The starting design is a helical minibinder of 64 residues, set against an RNA 2',3'-cyclic phosphodiesterase (possibly a single domain of it) from an unclassified member of candidate division Zixibacteria.

Target sequence: MRTFIAVDLPQEVKQKIDAVSSSLRKYGGRVSWVRAANLHLTLKFLGEIEEGLLPDLKRALEERLSQVSKFEFSLKDLGAFPNFHKPRVIWVGIDSGAKELTDLAIKVDEATHSLGFEKENRPFSAHLTIARVKDPRTTSNLMPEVQNTLFDSEPIQAEDVIIMKSQLTPHGAIYTPLAEIKLQ

Starting binder: MRREEVKRILMDEYGFNEEEAEVSAEMLLKIVQLGKAVDPVKVAYIKSFLLPEEFEKLLRRVRQ

Folding the sequences together gives this model.
């Protein structure tokens, strides 16, 4: 089963982001906007794993995360990758709590490495993808509006880490929670 | 071309996340190796992120 480890977002935060995305659709462009239900912060993608590994994965995460305190983070403003001129991705940034999210991702990486998964060789960059740009040439009306969009979330409590199953369909991914690992 | 290199190209040049890059790299390699599309659902998924010319360019790069 295809599996990743993530921090989920409160429903009201997902709805607030979805409202921003809906208001931006009016400016056009060949852009795929992420559905509200699919918004999350991925800490590590594991790829295809055997279902029988799930108990060991949960245990390894519990051991590493048992000493991690709950923390708050917040979302702020929109950005673009690689830039606003030839964008491929539109994202929401992290205002506070970015260090704590990075530290959490490192501990998740250590836990999965103890089970034989490869260590991440990319720096963790906490951001939330909200759209993918199919054709940057069609976004000249959209991207100034993205750049001028102000967004702030209330503080979000990171209370747990979720082991998620991912299933691809013609209409996008379906995510199913497999386990929760509580922070302290 | 190796799967990990294809994944890095998709992530670095096209902004794919790791899951999208893994699925897309698998399908691009299978198309090159088998000479045909073998999973229309996954192929449609890849094509939803790319212009037709980008998809063809990627196939040529993977072939090399």
């Amino acid at each position: 089963m295809r599996t990743f480890i993530a921090v989920d977002l409160p429903q009201e935060v997902k709805q607030k982001i979805d409202a921003v995305s809906s208001s931006l659709r009016k400016y056009g462009g060949r852009v795929s906007w992420v559905r509200a239900a699919n918004l999350h912060l991925t800490l590590k993608f594991l790829g295809e794993i055997e279902e029988g590994l799930l108990p060991d994965l949960k245990r390894a995460l519990e051991e590493r995360l048992s000493q991690v305190s709950k923390f708050e983070f917040s979302l702020k403003d929109l950005g673009a990758f690689p830039n606003f001129h030839k964008p491929r991705v539109i994202w929401v940034g992290i205002d506070s709590g970015a260090k704590e999210l990075t530290d959490l991702a490192i501990k998740v990486d250590e836990a999965t490495h103890s089970l034989g998964f490869e260590k991440e060789n990319r720096p963790f960059s906490a951001h939330l993808t909200i759209a993918r740009v199919k054709d940057p040439r069609t976004t000249s009306n959209l991207m100034p509006e993205v750049q001028n969009t102000l967004f702030d979330s209330e503080p979000i409590q990171a209370e747990d880490v979720i082991i998620m199953k991912s299933q691809l369909t013609p209409h996008g991914a379906i995510y199913t929670p497999l386990a929760e690992i509580k922070l302290q | 071309m190796r799967r990990e290199e294809v994944k890095r190209i998709l992530m670095d040049e096209y902004g794919f996340n790791e899951e999208e890059a893994e699925v897309s790299a698998e399908m691009l390699l299978k198309i090159v190796q088998l000479g045909k599309a073998v999973d229309p659902v996954k192929v449609a998924y890849i094509k939803s992120f790319l212009l037709p010319e980008e998809f063809e360019k990627l196939l040529r790069r993977v072939r090399q």

The binder's second helix lies against the target's Phe45, with Glu22 paired to the target's Arg2 and Glu20 to its Arg132. The third helix rests on the target's Leu168, Thr169 and Pro170, while acidic side chains on the first and fourth helices reach its Arg122, Arg88 and Arg137. Every structure and outcome here comes from computation, and nothing has been measured in a laboratory.

## Position 11

What happens when the binder's Met11, in the first helix, becomes Ile? The mutation is predicted to be tolerated, and the starting design stays. Methionine only grazes the target's Phe81 and Arg122, and isoleucine grazes Phe81 alone, so there seems to be little packing to lose. The binder's Arg8 also ends up near the like charge of Arg122.

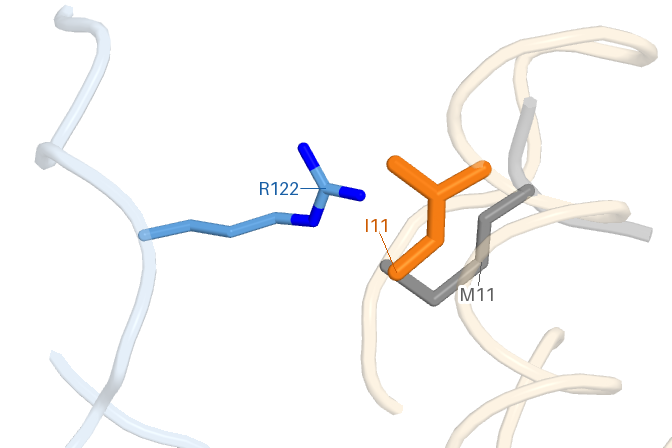
Met11 to Ile beside the target's Arg122, with the old side chain in gray, the new one in orange and the target in blue. Throughout, dashed lines are the polar contacts of just the one model drawn; the discussion ignores those that don't recur across predictions.

## Position 20

How does Glu20 to Gln fare in the second helix? It is predicted to be damaging and is dropped. Glutamate lies against the target's Arg132 and forms a salt bridge with it, which neutral glutamine cannot do. The lost charge may matter in this version of the binder, but the mutant cannot be placed reliably enough to read its contacts.

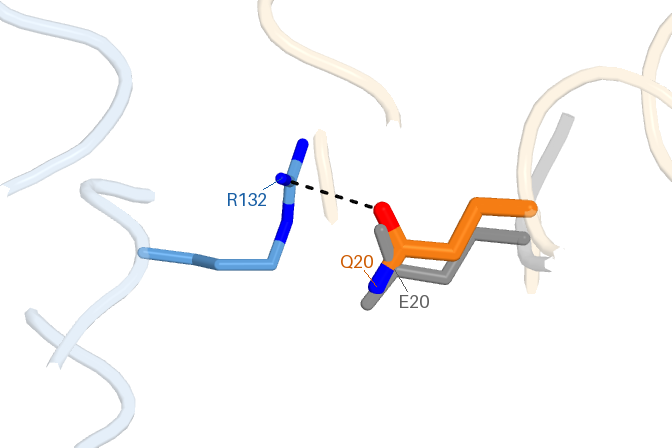
Glu20 to Gln, with the target's Arg132.

## Position 22

What comes of shortening Glu22 to Asp in the same helix? This step is predicted to be advantageous and gives the best design so far. Both acids pair with the target's Arg2 and rest on Phe45, so the contacts do not explain the gain. Perhaps the shorter chain holds its charge in place with less flexibility.

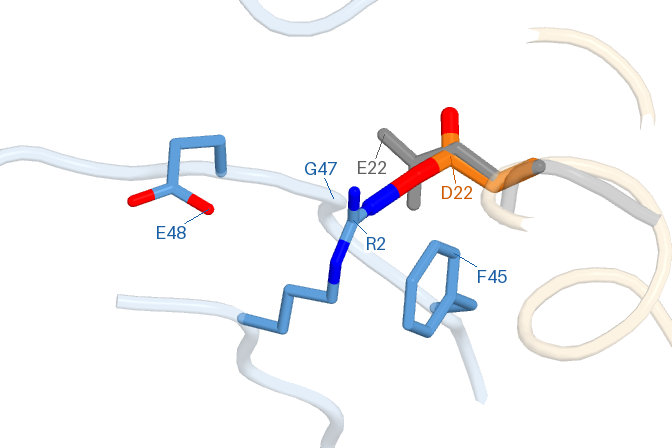
Glu22 to Asp, with the target's Arg2, Phe45, Gly47 and Glu48.

## Positions 18 and 20

What if Glu18 to Lys and Glu20 to Gln are made together in the second helix? The pair is predicted to be severely damaging and is discarded. Glu18 sits on the target's Phe45 near its Glu120, so lysine might relieve a repulsion. Yet the two mutations also make the helix much less acidic opposite an arginine-rich surface. No dependable binding mode emerges, and the share due to lysine is uncertain.

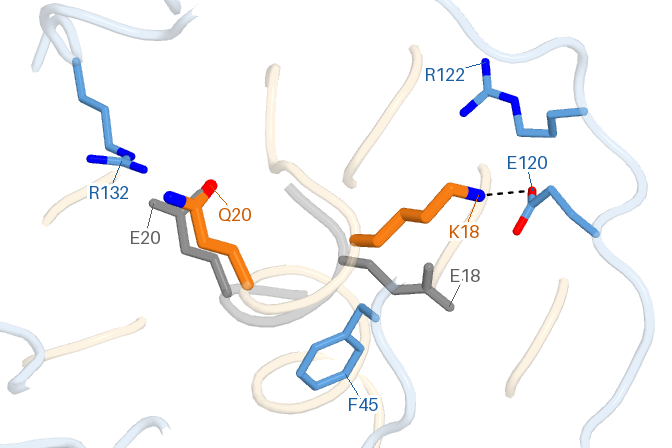
Glu18 to Lys and Glu20 to Gln, with the target's Phe45, Glu120, Arg122 and Arg132.

## Position 15

What does Gly15 to Tyr do in the loop after the first helix? It is predicted to be strongly advantageous, and Tyr15 joins Asp22 in the best design so far. Glycine offers only a backbone hydrogen bond to the target's Arg132. Tyrosine keeps that bond and adds packing against Phe81, Pro82 and Arg88. An aromatic ring suits both nonpolar rings and the flat face of an arginine, so filling this unused patch probably accounts for the gain.

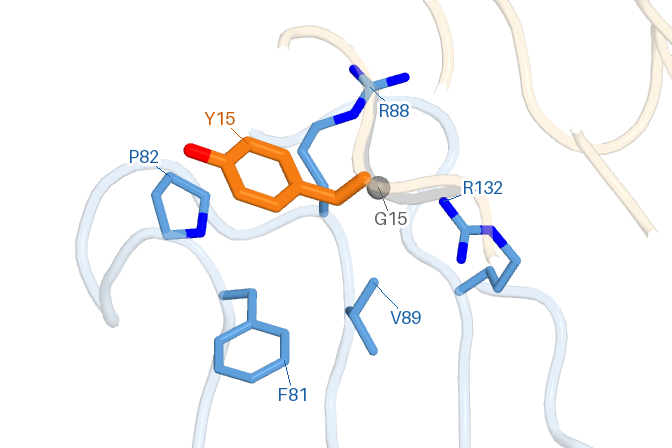
Gly15 to Tyr, with the target's Phe81, Pro82, Arg88, Val89 and Arg132.

## Position 50

How does the loop after the third helix respond to Leu50 to Phe? The mutation is predicted to be damaging, so leucine stays. Leucine brushes the target's Arg88 and Lys134, and phenylalanine only Lys134. Two backbone hydrogen bonds also disappear, from the binder's Lys47 to Lys134 and from its Phe49 to Arg88. The ring may push this stretch out of position.

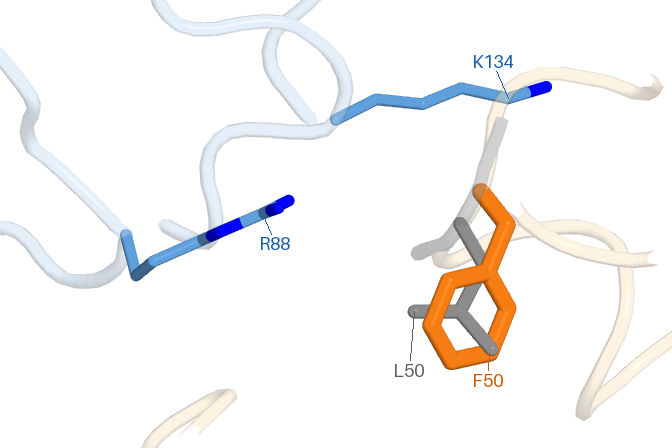
Leu50 to Phe, with the target's Arg88 and Lys134.

## Position 45

What follows from Tyr45 to Met in the third helix? The change is predicted to be damaging and is not kept. Both side chains lie against the target's Leu168, so no lost contact accounts for the result. A broad, rigid ring may simply cover the leucine better than a flexible chain does.

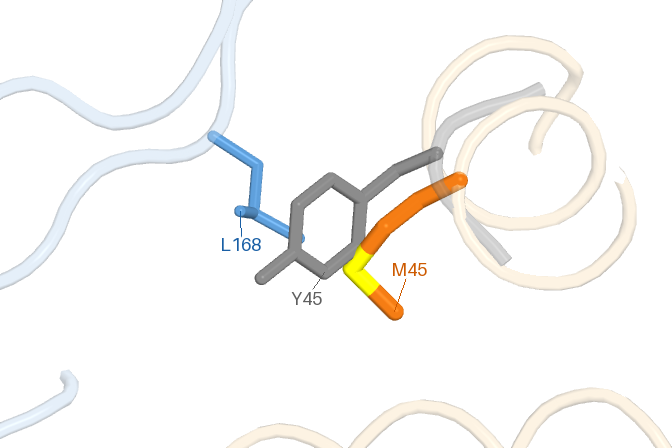
Tyr45 to Met, with the target's Leu168.

## Position 51

What is the effect of Leu51 to Asn, in the loop before the fourth helix? It is predicted to be tolerated, though leucine is retained. Asparagine rests on the target's Asp135 as leucine does, and its backbone bonds to that of Lys134. A backbone hydrogen bond also appears between the binder's Ser48 and the target's Ser32. The extra bonds bring no net gain, but the site evidently accepts a polar residue.

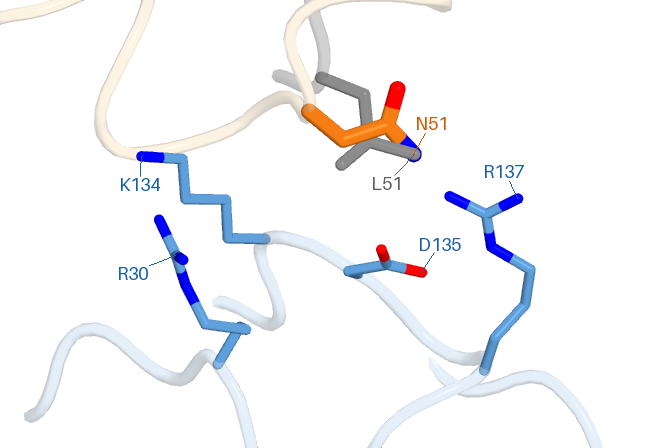
Leu51 to Asn, with the target's Arg30, Lys134, Asp135 and Arg137.

## Positions 12 and 51

How do Asp12 to Glu, in the first helix, and Leu51 to Gly work together? They are predicted to be highly damaging, and neither is kept. Position 12 retains its salt bridge to the target's Arg122. Glycine gains a bond between its backbone and that of Lys134 but gives up the packing on Asp135, and the binder's Lys47 loses its bond to Lys134. A looser loop is a plausible cause, although the longer acid could contribute too.

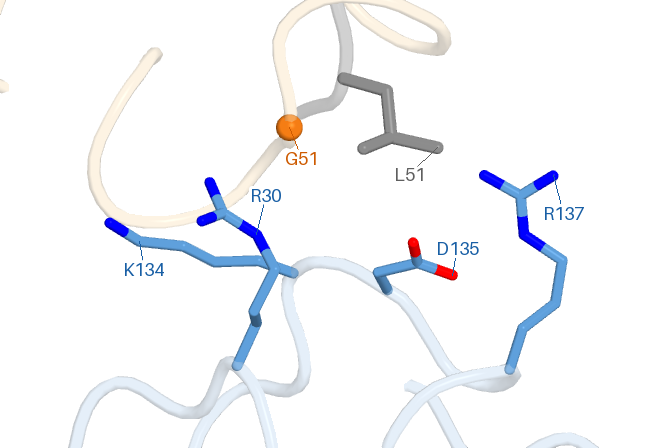
Leu51 to Gly, with the target's Arg30, Lys134, Asp135 and Arg137.

## Positions 14 and 41

What about Tyr14 to Phe in the first helix, with Val41 to Ile in the third? The combination is predicted to be tolerated and leaves the best design so far unchanged. Position 14 bonds to the target's Arg132 through the backbone, which needs no tyrosine hydroxyl. Isoleucine covers the same Leu168, Thr169 and Pro170 as valine.

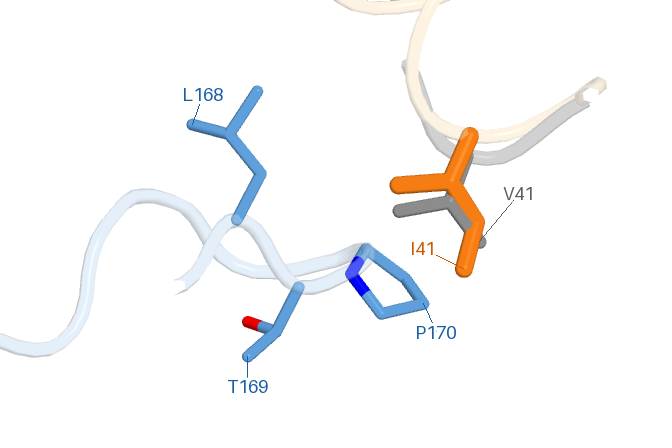
Val41 to Ile, with the target's Leu168, Thr169 and Pro170.

## Position 8

Does Arg8 to Gln in the first helix make a difference? This step is predicted to be tolerated, with no real gain, and is not carried forward. Arginine hardly reaches the target's Arg122, whereas glutamine forms a hydrogen bond with it. Such a bond at the edge of the interface may be worth little more than one to water.

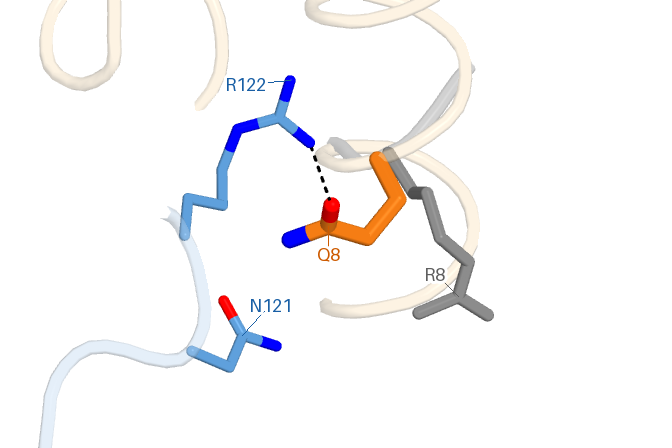
Arg8 to Gln, with the target's Asn121 and Arg122.

## Positions 20 and 54

What results from Glu20 to Tyr along with Glu54 to Met in the fourth helix? The prediction is that they are severely damaging, and both are dropped. Tyrosine lies against the target's Arg132 and hydrogen-bonds to it, but the salt bridge is gone. Methionine trades the salt bridge with Arg88 for faint contact with Arg88 and Lys134. The binder's Glu19 gains packing on the target's Tyr175, which apparently cannot offset the loss of two charge pairs.

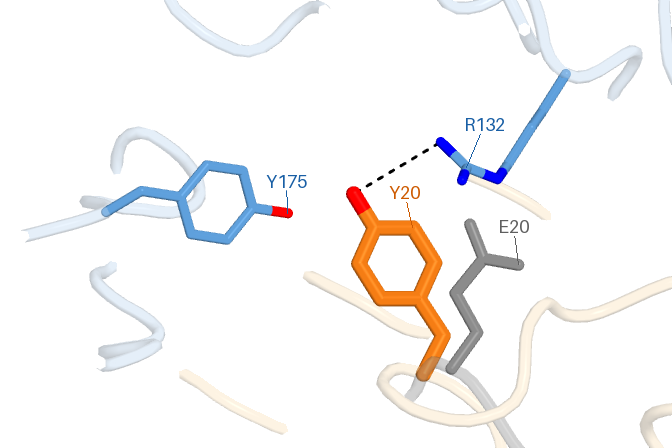
Glu20 to Tyr, with the target's Arg132 and Tyr175.

## Position 47

What does reversing a charge in the third helix, Lys47 to Glu, achieve? It is predicted to be tolerated, and lysine remains. Either residue makes a backbone hydrogen bond with the target's Lys134, so the side chain's charge seems to count for little.

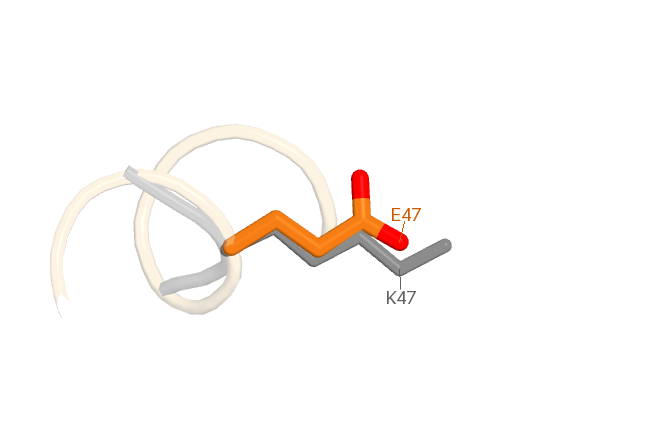
Lys47 to Glu, with no target residue near enough to be drawn.

## Positions 15 and 54

How does the binder take Tyr15 to Met together with Glu54 to Tyr? The pair is predicted to be damaging and is set aside. Methionine keeps tyrosine's contacts with the target's Phe81, Pro82, Arg88 and Arg132. Tyr54 loses the salt bridge to Arg88 and only skims that residue and the loop from Lys134 to Arg137. The backbone bonds of the binder's Lys47 and Phe49 vanish as well. These losses point toward position 54, though removing the ring at 15 may also cost something.

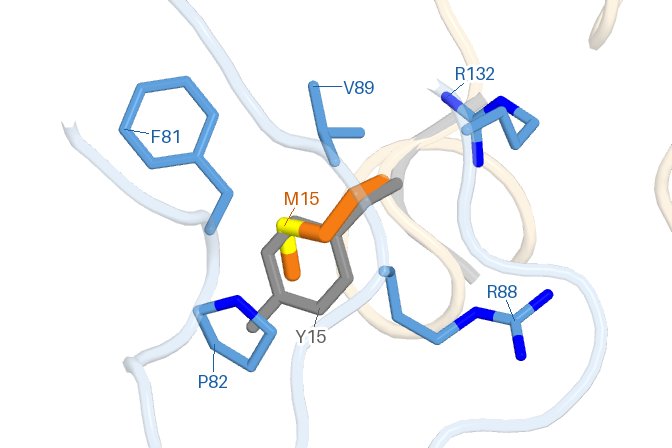
Tyr15 to Met, with the target's Phe81, Pro82, Arg88, Val89 and Arg132.

## Positions 20 and 49

What happens when Glu20 to Gln is combined with Phe49 to Met in the third helix? Together they are predicted to be advantageous, and both enter the best design so far. Glutamine gives up the salt bridge and scarcely meets the target's Arg132. Methionine lies against that arginine as phenylalanine did, without the backbone bond to Arg88, and the binder's Phe16 now packs on Arg132 too.

Repacking around the arginine may make its charged partner dispensable. Gln20 was damaging on its own in the starting design, but Asp22 and Tyr15 have arrived since, so Met49 cannot be given sole credit.

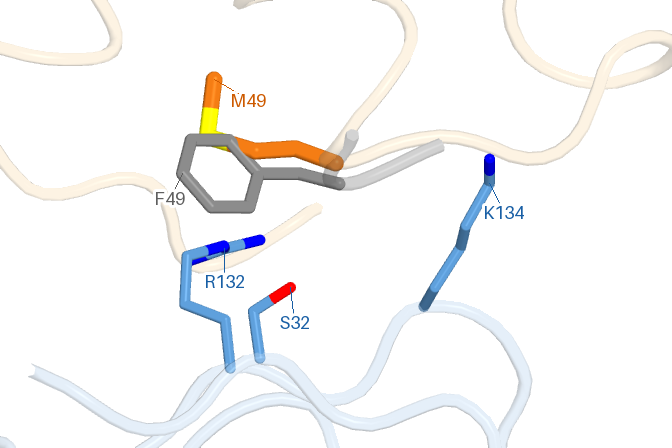
Phe49 to Met, with the target's Ser32, Arg132 and Lys134.

## Position 18

How does Glu18 to Pro fare in the second helix? It is predicted to be tolerated and is not adopted. Proline still rests on the target's Phe45 and removes the like charge near Glu120, but the binder's Glu19 loses its salt bridge to the target's Arg2. These effects may cancel, and proline is often accommodated near the start of a helix.

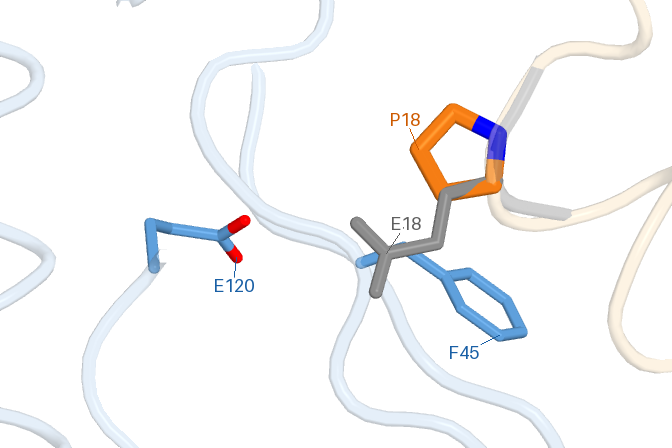
Glu18 to Pro, with the target's Phe45 and Glu120.

## What the target wants

The best design overall carries Gly15 to Tyr, Glu20 to Gln, Glu22 to Asp and Phe49 to Met. It is predicted to be far better than the start, with a confidently modelled interface.

Final binder: MRREEVKRILMDEYYFNEEQADVSAEMLLKIVQLGKAVDPVKVAYIKSMLLPEEFEKLLRRVRQ

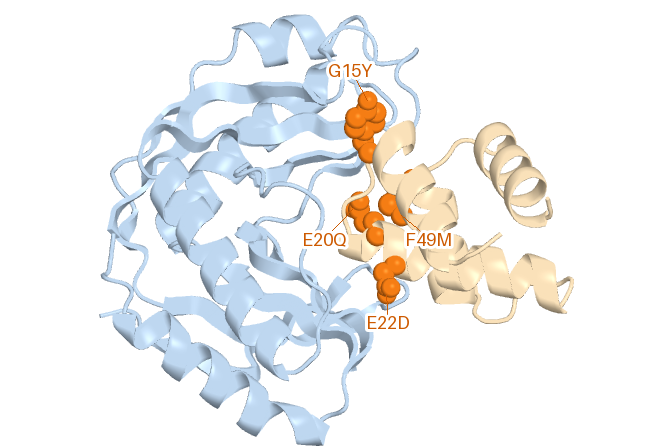
The final complex, with the target in pale blue, the binder in pale orange and the side chains that differ from the start as orange spheres.

The predictions favor a large side chain at binder position 15, with tyrosine against the target's Phe81, Pro82 and Arg88 giving the biggest gain. They prefer tyrosine to methionine at 45, over Leu168, and accept valine or isoleucine at 41. Around the target's Arg132, they favor backbone bonds from positions 14 and 15 and packing by Phe16 and Met49, a setting in which position 20 can be glutamine.

Acids meet the target's other arginines in the final model: Asp12 pairs with Arg122, Glu19 with Arg2, Glu53 with Arg137 and Glu54 with Arg88. Aspartate is preferred at 22, where it now packs on Phe45 without its earlier salt bridge. Binder positions 8, 11 and 47 appear permissive.

The predictions argue against phenylalanine at 50 and against removing the charge at 20 from the otherwise unchanged starting design. They also caution against lysine at 18, glycine at 51 and giving up Glu54, although each of those was tried only alongside another mutation.